Tuning a minibinder against the YtxJ protein of a Planctomycetota bacterium

A proline at the start of a helix, just after a cysteine, is the landmark of this site on YtxJ, a bacillithiol system redox-active protein. Its ring offers a small nonpolar surface, with an isoleucine, a phenylalanine and charged side chains nearby.

The target sequence, possibly one domain of the protein: MTDNVDLPRLSSSEELAGLLELSRERPVMIFKHSTRCPISSFAEREFMDYVPAAAARGVHCVMVLVVEDRQLSLELAEALGVRHQSPQAILVKDRVAAWNDSHERVTSSALERAEAG

The starting design, a helical minibinder of 63 residues: SSFRDWFNNMSEKEKKEFVAEFKETYEEFLKLLESGGSEEELEEFADGFSEDYMKVMEEELNK

Backbone model:
């Protein structure tokens, strides 16, 4: 059960810079969520199912709200060189996007495979 | 298509829930169009709608 939702939400450029630096030490899995997309609601459930085990493995998981924080979400896309989409998951290692996928393809198994890979 | 396969693997209950959520979201989008929502707001809705997604929803609503 994933009803513990103390998942950090990225809300500033300063936090983004810190997140990229943290990715030098451990993997960061970013989930870009849209409150205006039904696919994103399903992807959110998949992401939240992935988070507890991923966090236990040392993956830093974080959410970005693409409608509410649009400017930040576009800055993230620019910084990582990953075209903005929603929903979208991005795995960051050593300050670069190692993997990304979007829409219905954001599943807990896809996140686990990307992490392992 | 990837979306069609994904949707068709849902249970009938999940399909009904997804279609209902689509209807609500699409209605919200149409209201934003009528009210003259910003180009950026409209684009974020559009980023969540793909051609295959919209086609499958149209088929489901016409059953």
């Amino acid at each position: 059960m994933t009803d513990n939702v103390d998942l950090p939400r990225l809300s500033s450029s300063e936090e983004l810079a810190g997140l990229l630096e943290l990715s030098r030490e451990r993997p960061v899995m970013i989930f870009k969520h849209s409150t205006r997309c039904p696919i994103s609601s399903f992807a959110e459930r998949e992401f939240m199912d992935y988070v507890p085990a991923a966090a236990a493995r040392g993956v830093h998981c974080v959410m970005v709200l693409v409608v509410e924080d649009r400017q930040l979400s576009l800055e993230l896309a620019e910084a990582l060189g990953v075209r903005h989409q929603s929903p979208q998951a991005i795995l960051v290692k050593d300050r670069v996007a190692a993997w990304n996928d979007s829409h219905e393809r954001v599943t807990s198994s896809a996140l686990e495979r990307a992490e392992a890979g | 298509s990837s979306f069609r396969d994904w949707f068709n693997n849902m249970s009938e209950k999940e399909k009904k829930e997804f279609v209902a959520e689509f209807k609500e979201t699409y209605e919200e989008f149409l209201k934003l169009l009528e009210s003259g929502g910003s180009e950026e707001e409209l684009e974020e809705f559009a980023d969540g709608f793909s051609e295959d997604y919209m086609k499958v929803m149209e088929e489901e609503l016409n059953k």

Nothing here is measured: a computational model predicts the structures and scores their interfaces to estimate changes in binding. Each mutant is made from the incumbent, the best design so far, and compared with it.

E44K changes Glu44 in the binder's third helix, which forms a salt bridge with target Arg70, hydrogen bonds to His84 and Ser86, and lies against Val66. The mutant comes out behind in the prediction and cannot be placed with confidence. A positive charge facing Arg70 probably turns attraction into repulsion.

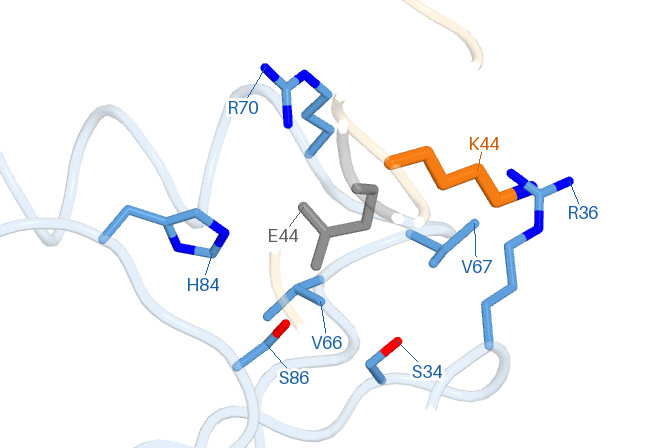
E44K overlaid on the incumbent's pose near target Arg70, His84 and Ser86, with the old side chain gray, the new one orange and target residues blue. In every panel, a dashed line is a polar contact in that particular model; the discussion ignores those that don't recur across predictions.

F3Y/F22H/E44N alters that same glutamate, along with binder Phe3, which touches target Ile39 and Glu104, and Phe22, which grazes Pro38. Predicted binding is reduced, and the pose is uncertain. Losing the charge at 44 or making either ring more polar could be responsible.

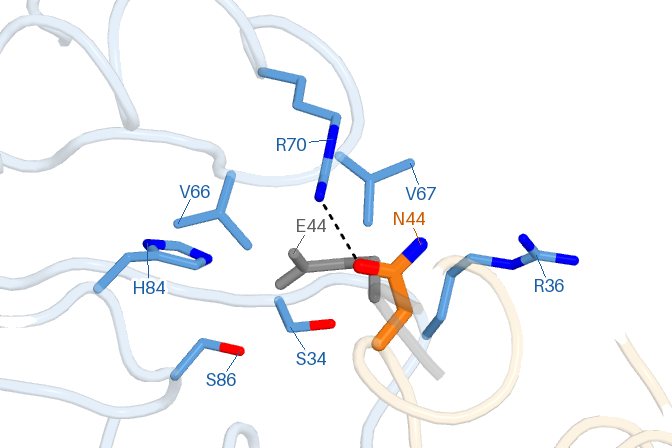
E44N with target Arg36, Arg70, His84 and Ser86.

F18E replaces a ring in the binder's second helix that rests on target Pro38, Ile39 and Phe42. This mutant is inferior by the score. No reliable pose emerges, but a carboxylate would likely pay dearly for shedding water against so nonpolar a patch.

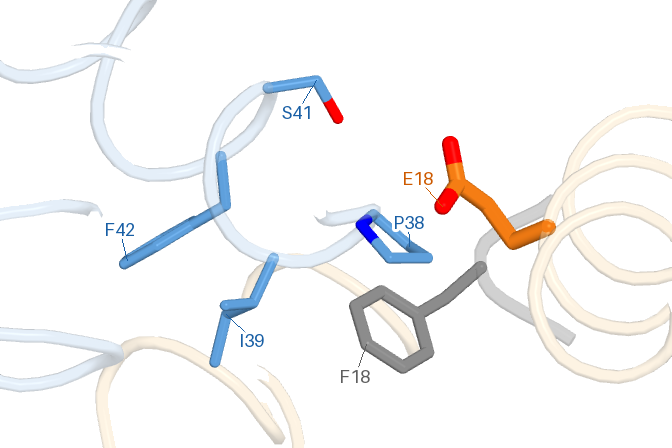
F18E beside target Pro38, Ile39 and Phe42.

S2Y/E43Q/G48L edits binder Ser2, hydrogen bonded to target Glu104; Glu43, paired with Arg70; and Gly48, which skims Cys37, Ile39 and Ser86. The combination is expected to hurt. With the placement in doubt, lost polar contacts and added bulk are both plausible causes.

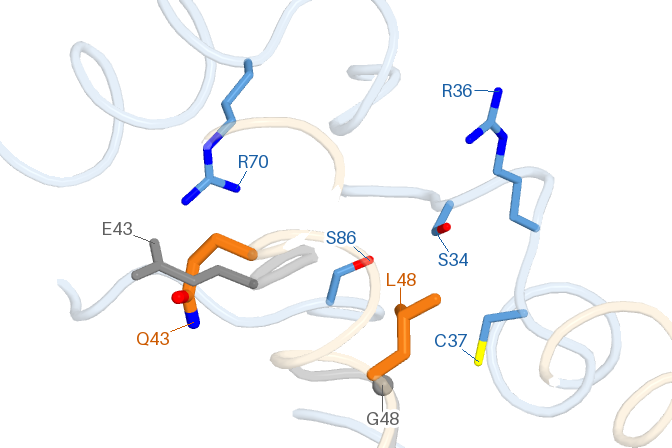
G48L and E43Q with target Cys37, Arg70 and Ser86.

W6R takes the tryptophan in the binder's first helix, which leans on target Phe42 and Glu104. It comes out behind in the prediction, without a dependable pose. Arginine might pair with Glu104, but presumably cannot replace the broad ring against Phe42.

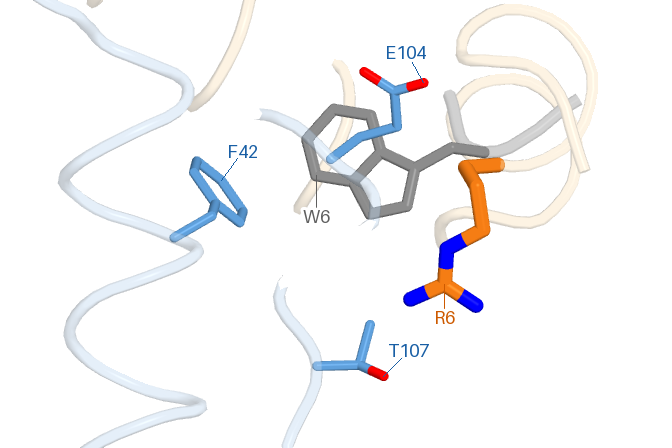
W6R overlaid on the incumbent's pose beside target Phe42 and Glu104.

D47P changes binder Asp47, whose link to target His103 is a hydrogen bond involving backbone. Predicted binding is essentially unchanged, so the incumbent stays. Proline only brushes Ser86 and His103, while binder Glu17 gains a salt bridge to Arg45 and Glu44 a backbone hydrogen bond with Ser34. These gains may offset the loss.

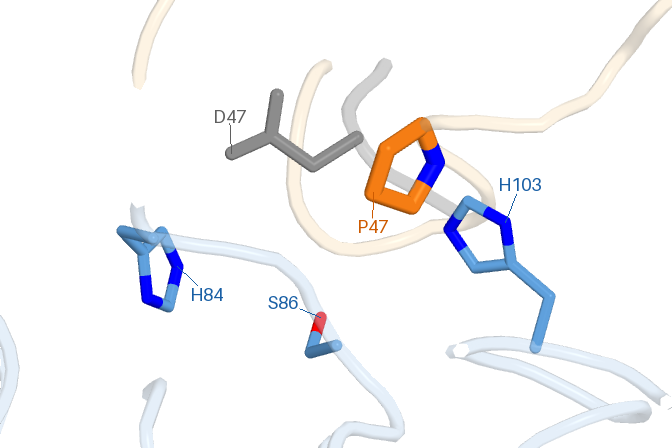
D47P near target His84, Ser86 and His103.

M10F swaps a binder loop methionine that lies on target Phe42. The mutant is inferior by the score and has no trustworthy pose. Both side chains are nonpolar, so perhaps the flexible one fits where a rigid ring does not.

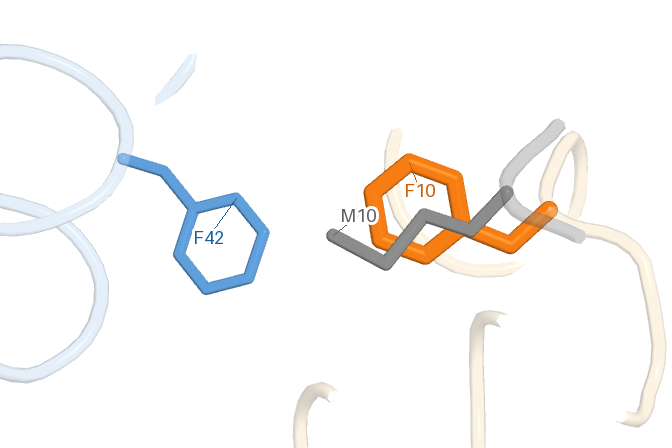
M10F overlaid on the incumbent's pose next to target Phe42.

F22Y adds a hydroxyl to binder Phe22, at the edge of target Pro38. Predicted binding is reduced and the model cannot settle on a placement. So faint an original contact explains little, though the hydroxyl could disturb the binder's own packing.

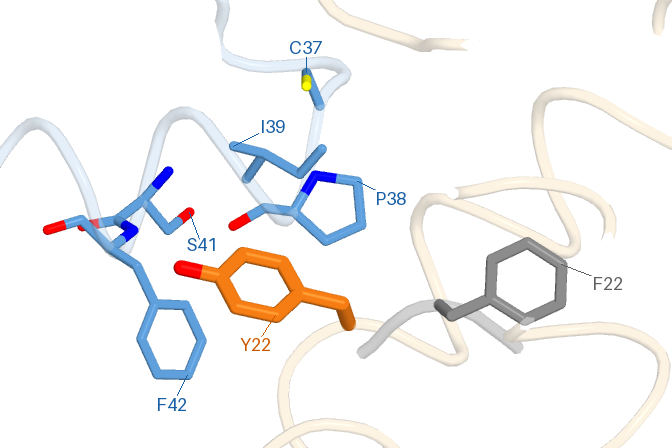
F22Y overlaid on the incumbent's pose near target Pro38, Ile39 and Phe42.

E40K reverses the charge of binder Glu40, which sits against target Arg70. The edit is expected to hurt, and the pose is again doubtful. As at position 44, like charges probably repel.

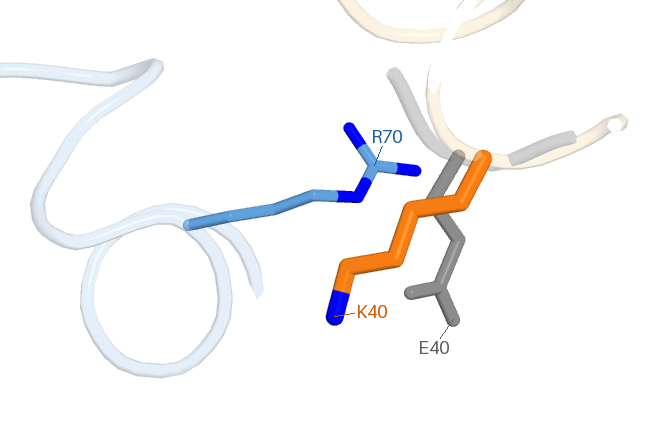
E40K overlaid on the incumbent's pose beside target Arg70.

G48A puts a methyl group on binder Gly48, where the third helix passes target Cys37, Ile39 and Ser86. It comes out behind in the prediction, with no confident placement. There may be no room for a side chain here, which would also fit the earlier mutant containing leucine.

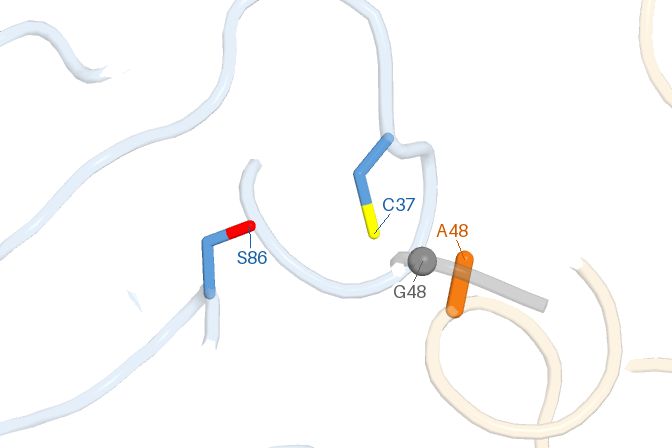
G48A with target Cys37 and Ser86.

F3M/E21Q/G48R revisits that glycine and binder Phe3, the ring on target Ile39 and Glu104. It also changes Glu21, which touches Pro38 and hydrogen bonds to Ser41. The result is inferior by the score and its pose unreliable. Crowding at 48 is a reasonable suspect, but the edits cannot be separated.

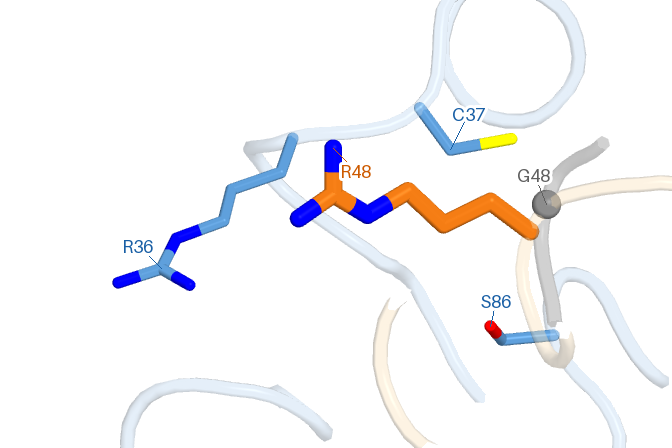
G48R near target Arg36, Cys37 and Ser86.

Y53E replaces a tyrosine in the binder's fourth helix that rests on target Ile39. Predicted binding is improved, and this mutant becomes the incumbent. Glu53 hardly reaches Ile39, but binder Trp6 now packs against it. The tyrosine may have been obstructing a better fit for the first helix.

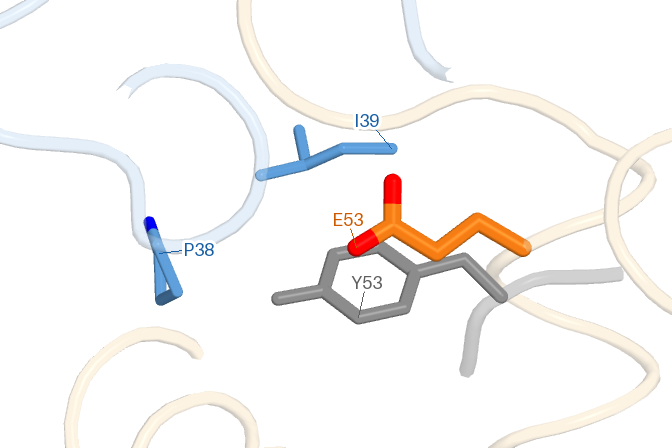
Y53E beside target Pro38 and Ile39.

E53S shortens the new binder glutamate, which only skims target Ile39. It comes out ahead in the prediction and is carried forward. Ser53 has no lasting contact with the target, yet binder Glu14 and Glu17 now lie against Phe42, and Glu17 pairs with Arg45. Both edits at 53 suggest that less bulk lets the rest of the binder seat better.

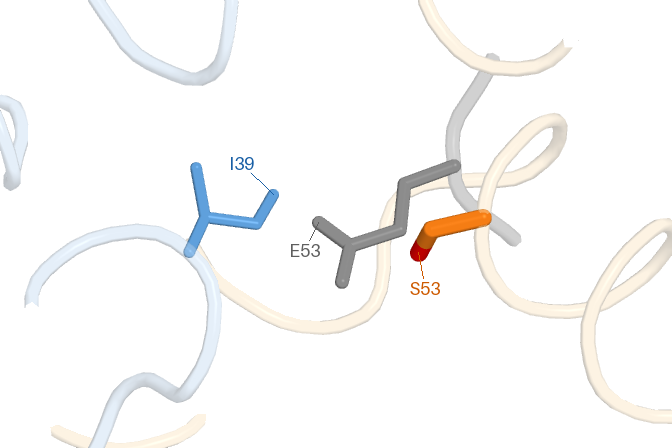
E53S near target Ile39.

E44D trims a methylene from binder Glu44, which in this incumbent touches target Val67 and forms a salt bridge with Arg70. The mutant is superior by the score and takes over. Aspartate keeps those contacts and adds one with Arg36, while binder Asp47 settles onto Ser86. Unlike lysine or asparagine it retains the negative charge, and its shorter reach may draw the helix closer.

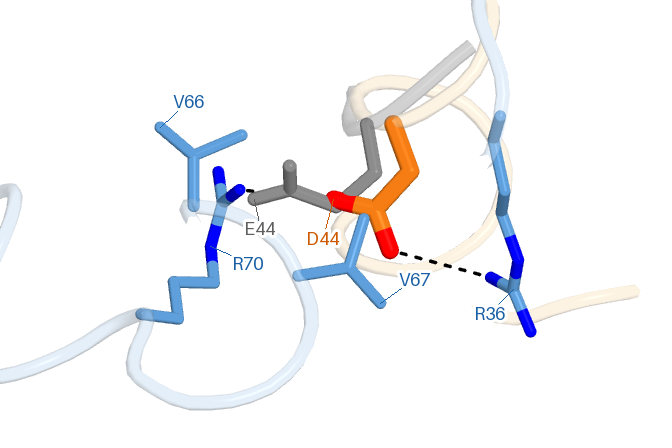
E44D among target Arg36, Val67 and Arg70.

F22Y is tried on this newer background, where binder Phe22 still only grazes target Pro38. Predicted binding is reduced. Tyr22 touches the proline just as lightly, and binder Asp47 loses its packing on Ser86. The effect looks indirect, perhaps a shift between the binder's helices.

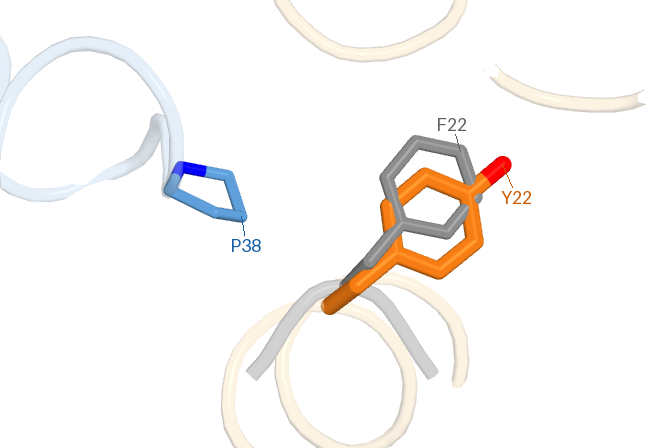
F22Y next to target Pro38.

T25Q lengthens binder Thr25, which sits on target Pro38 from the second helix. The mutant is about level by the score and is not kept. Glutamine touches Arg36 as well as Pro38, and binder Glu21 regains its hydrogen bond to Ser41. Such contacts may be too exposed to water to add much.

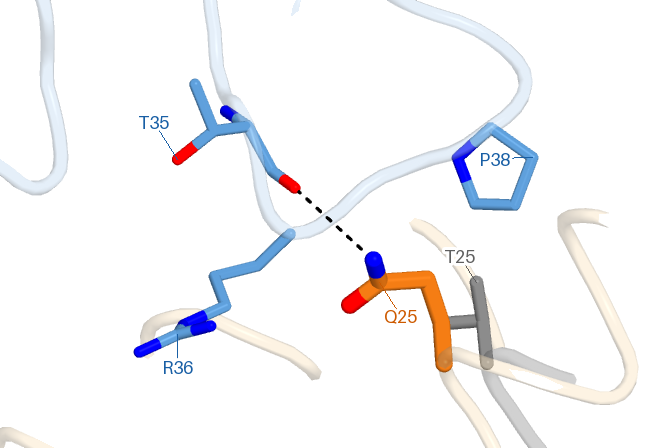
T25Q with target Thr35, Arg36 and Pro38.

S2A removes the hydroxyl of binder Ser2, which hydrogen bonds to target Glu104. This mutant comes out far behind in the prediction. Alanine scarcely meets Glu104, binder Phe3 loses its backbone hydrogen bond to that residue, and Glu17 comes off Phe42. Serine and the neighboring backbone probably hold the carboxylate together, anchoring the start of the first helix.

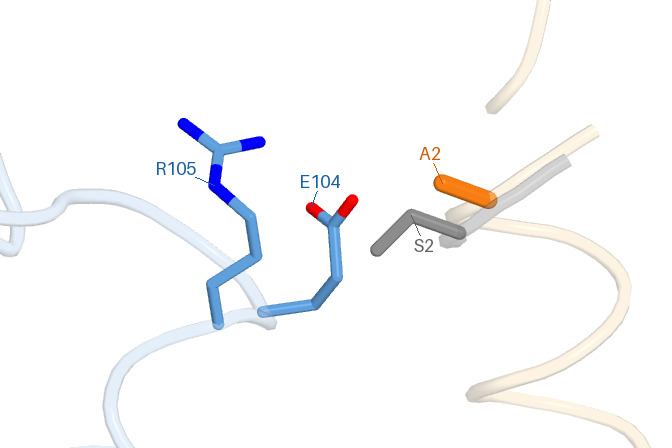
S2A beside target Glu104 and Arg105.

E21K/S50T/D52E changes binder Glu21, which rests on target Pro38, plus Ser50 in a loop and Asp52 in the fourth helix, neither in steady contact with the target. Predicted binding is improved, giving a new incumbent. Lys21 stays on Pro38, while Thr50 and Glu52 remain off the interface. Binder Thr25 gains contact with Arg36 and Phe49 with Pro38, as Asp44 leaves Val67. A small reseating around the proline may explain the gain, but no single edit can claim it.

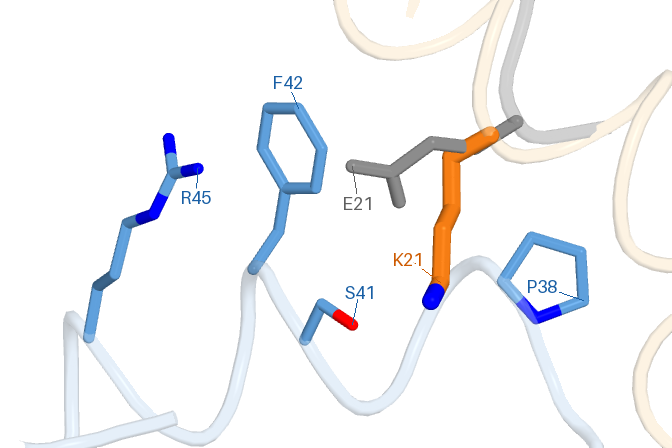
E21K near target Pro38, Ser41, Phe42 and Arg45.

That mutant is the best design overall, carrying E21K/E44D/S50T/D52E/Y53S. It is far superior to the start by the score, and its interface is predicted with confidence.

Its sequence: SSFRDWFNNMSEKEKKEFVAKFKETYEEFLKLLESGGSEEELEDFADGFTEESMKVMEEELNK

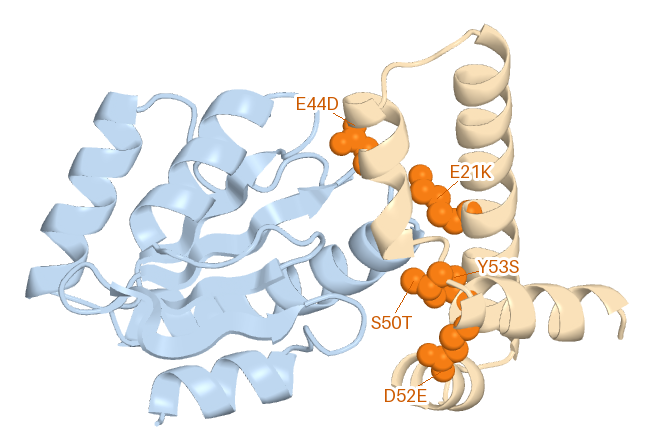
The final complex, with the target pale blue, the binder pale orange and side chains that differ from the start as orange spheres.

For this target, the predictions favor nonpolar cover over Pro38, Ile39 and Phe42. Binder Phe18 spans that patch, supported by Phe3, Trp6 and Met10, while Lys21, Phe22, Thr25 and Phe49 surround the proline. They disfavor the charged replacements tried at 6 and 18, phenylalanine at 10 and tyrosine at 22.

Around the patch, they favor serine at binder position 2 for target Glu104, and acids facing the target's arginines: Glu40 toward Arg70, a short Asp44 between Arg36 and Arg70, and Glu17 toward Arg45. Lysine at 40 or 44 is expected to hurt, and alanine at 2 greatly so. Binder Asp47 ends up hydrogen bonded to Ser86 and His103, though proline was tolerated there on the starting background. Finally, the predictions favor leaving room, with glycine at 48 and a small residue at 53, even at the cost of a direct contact with target Ile39.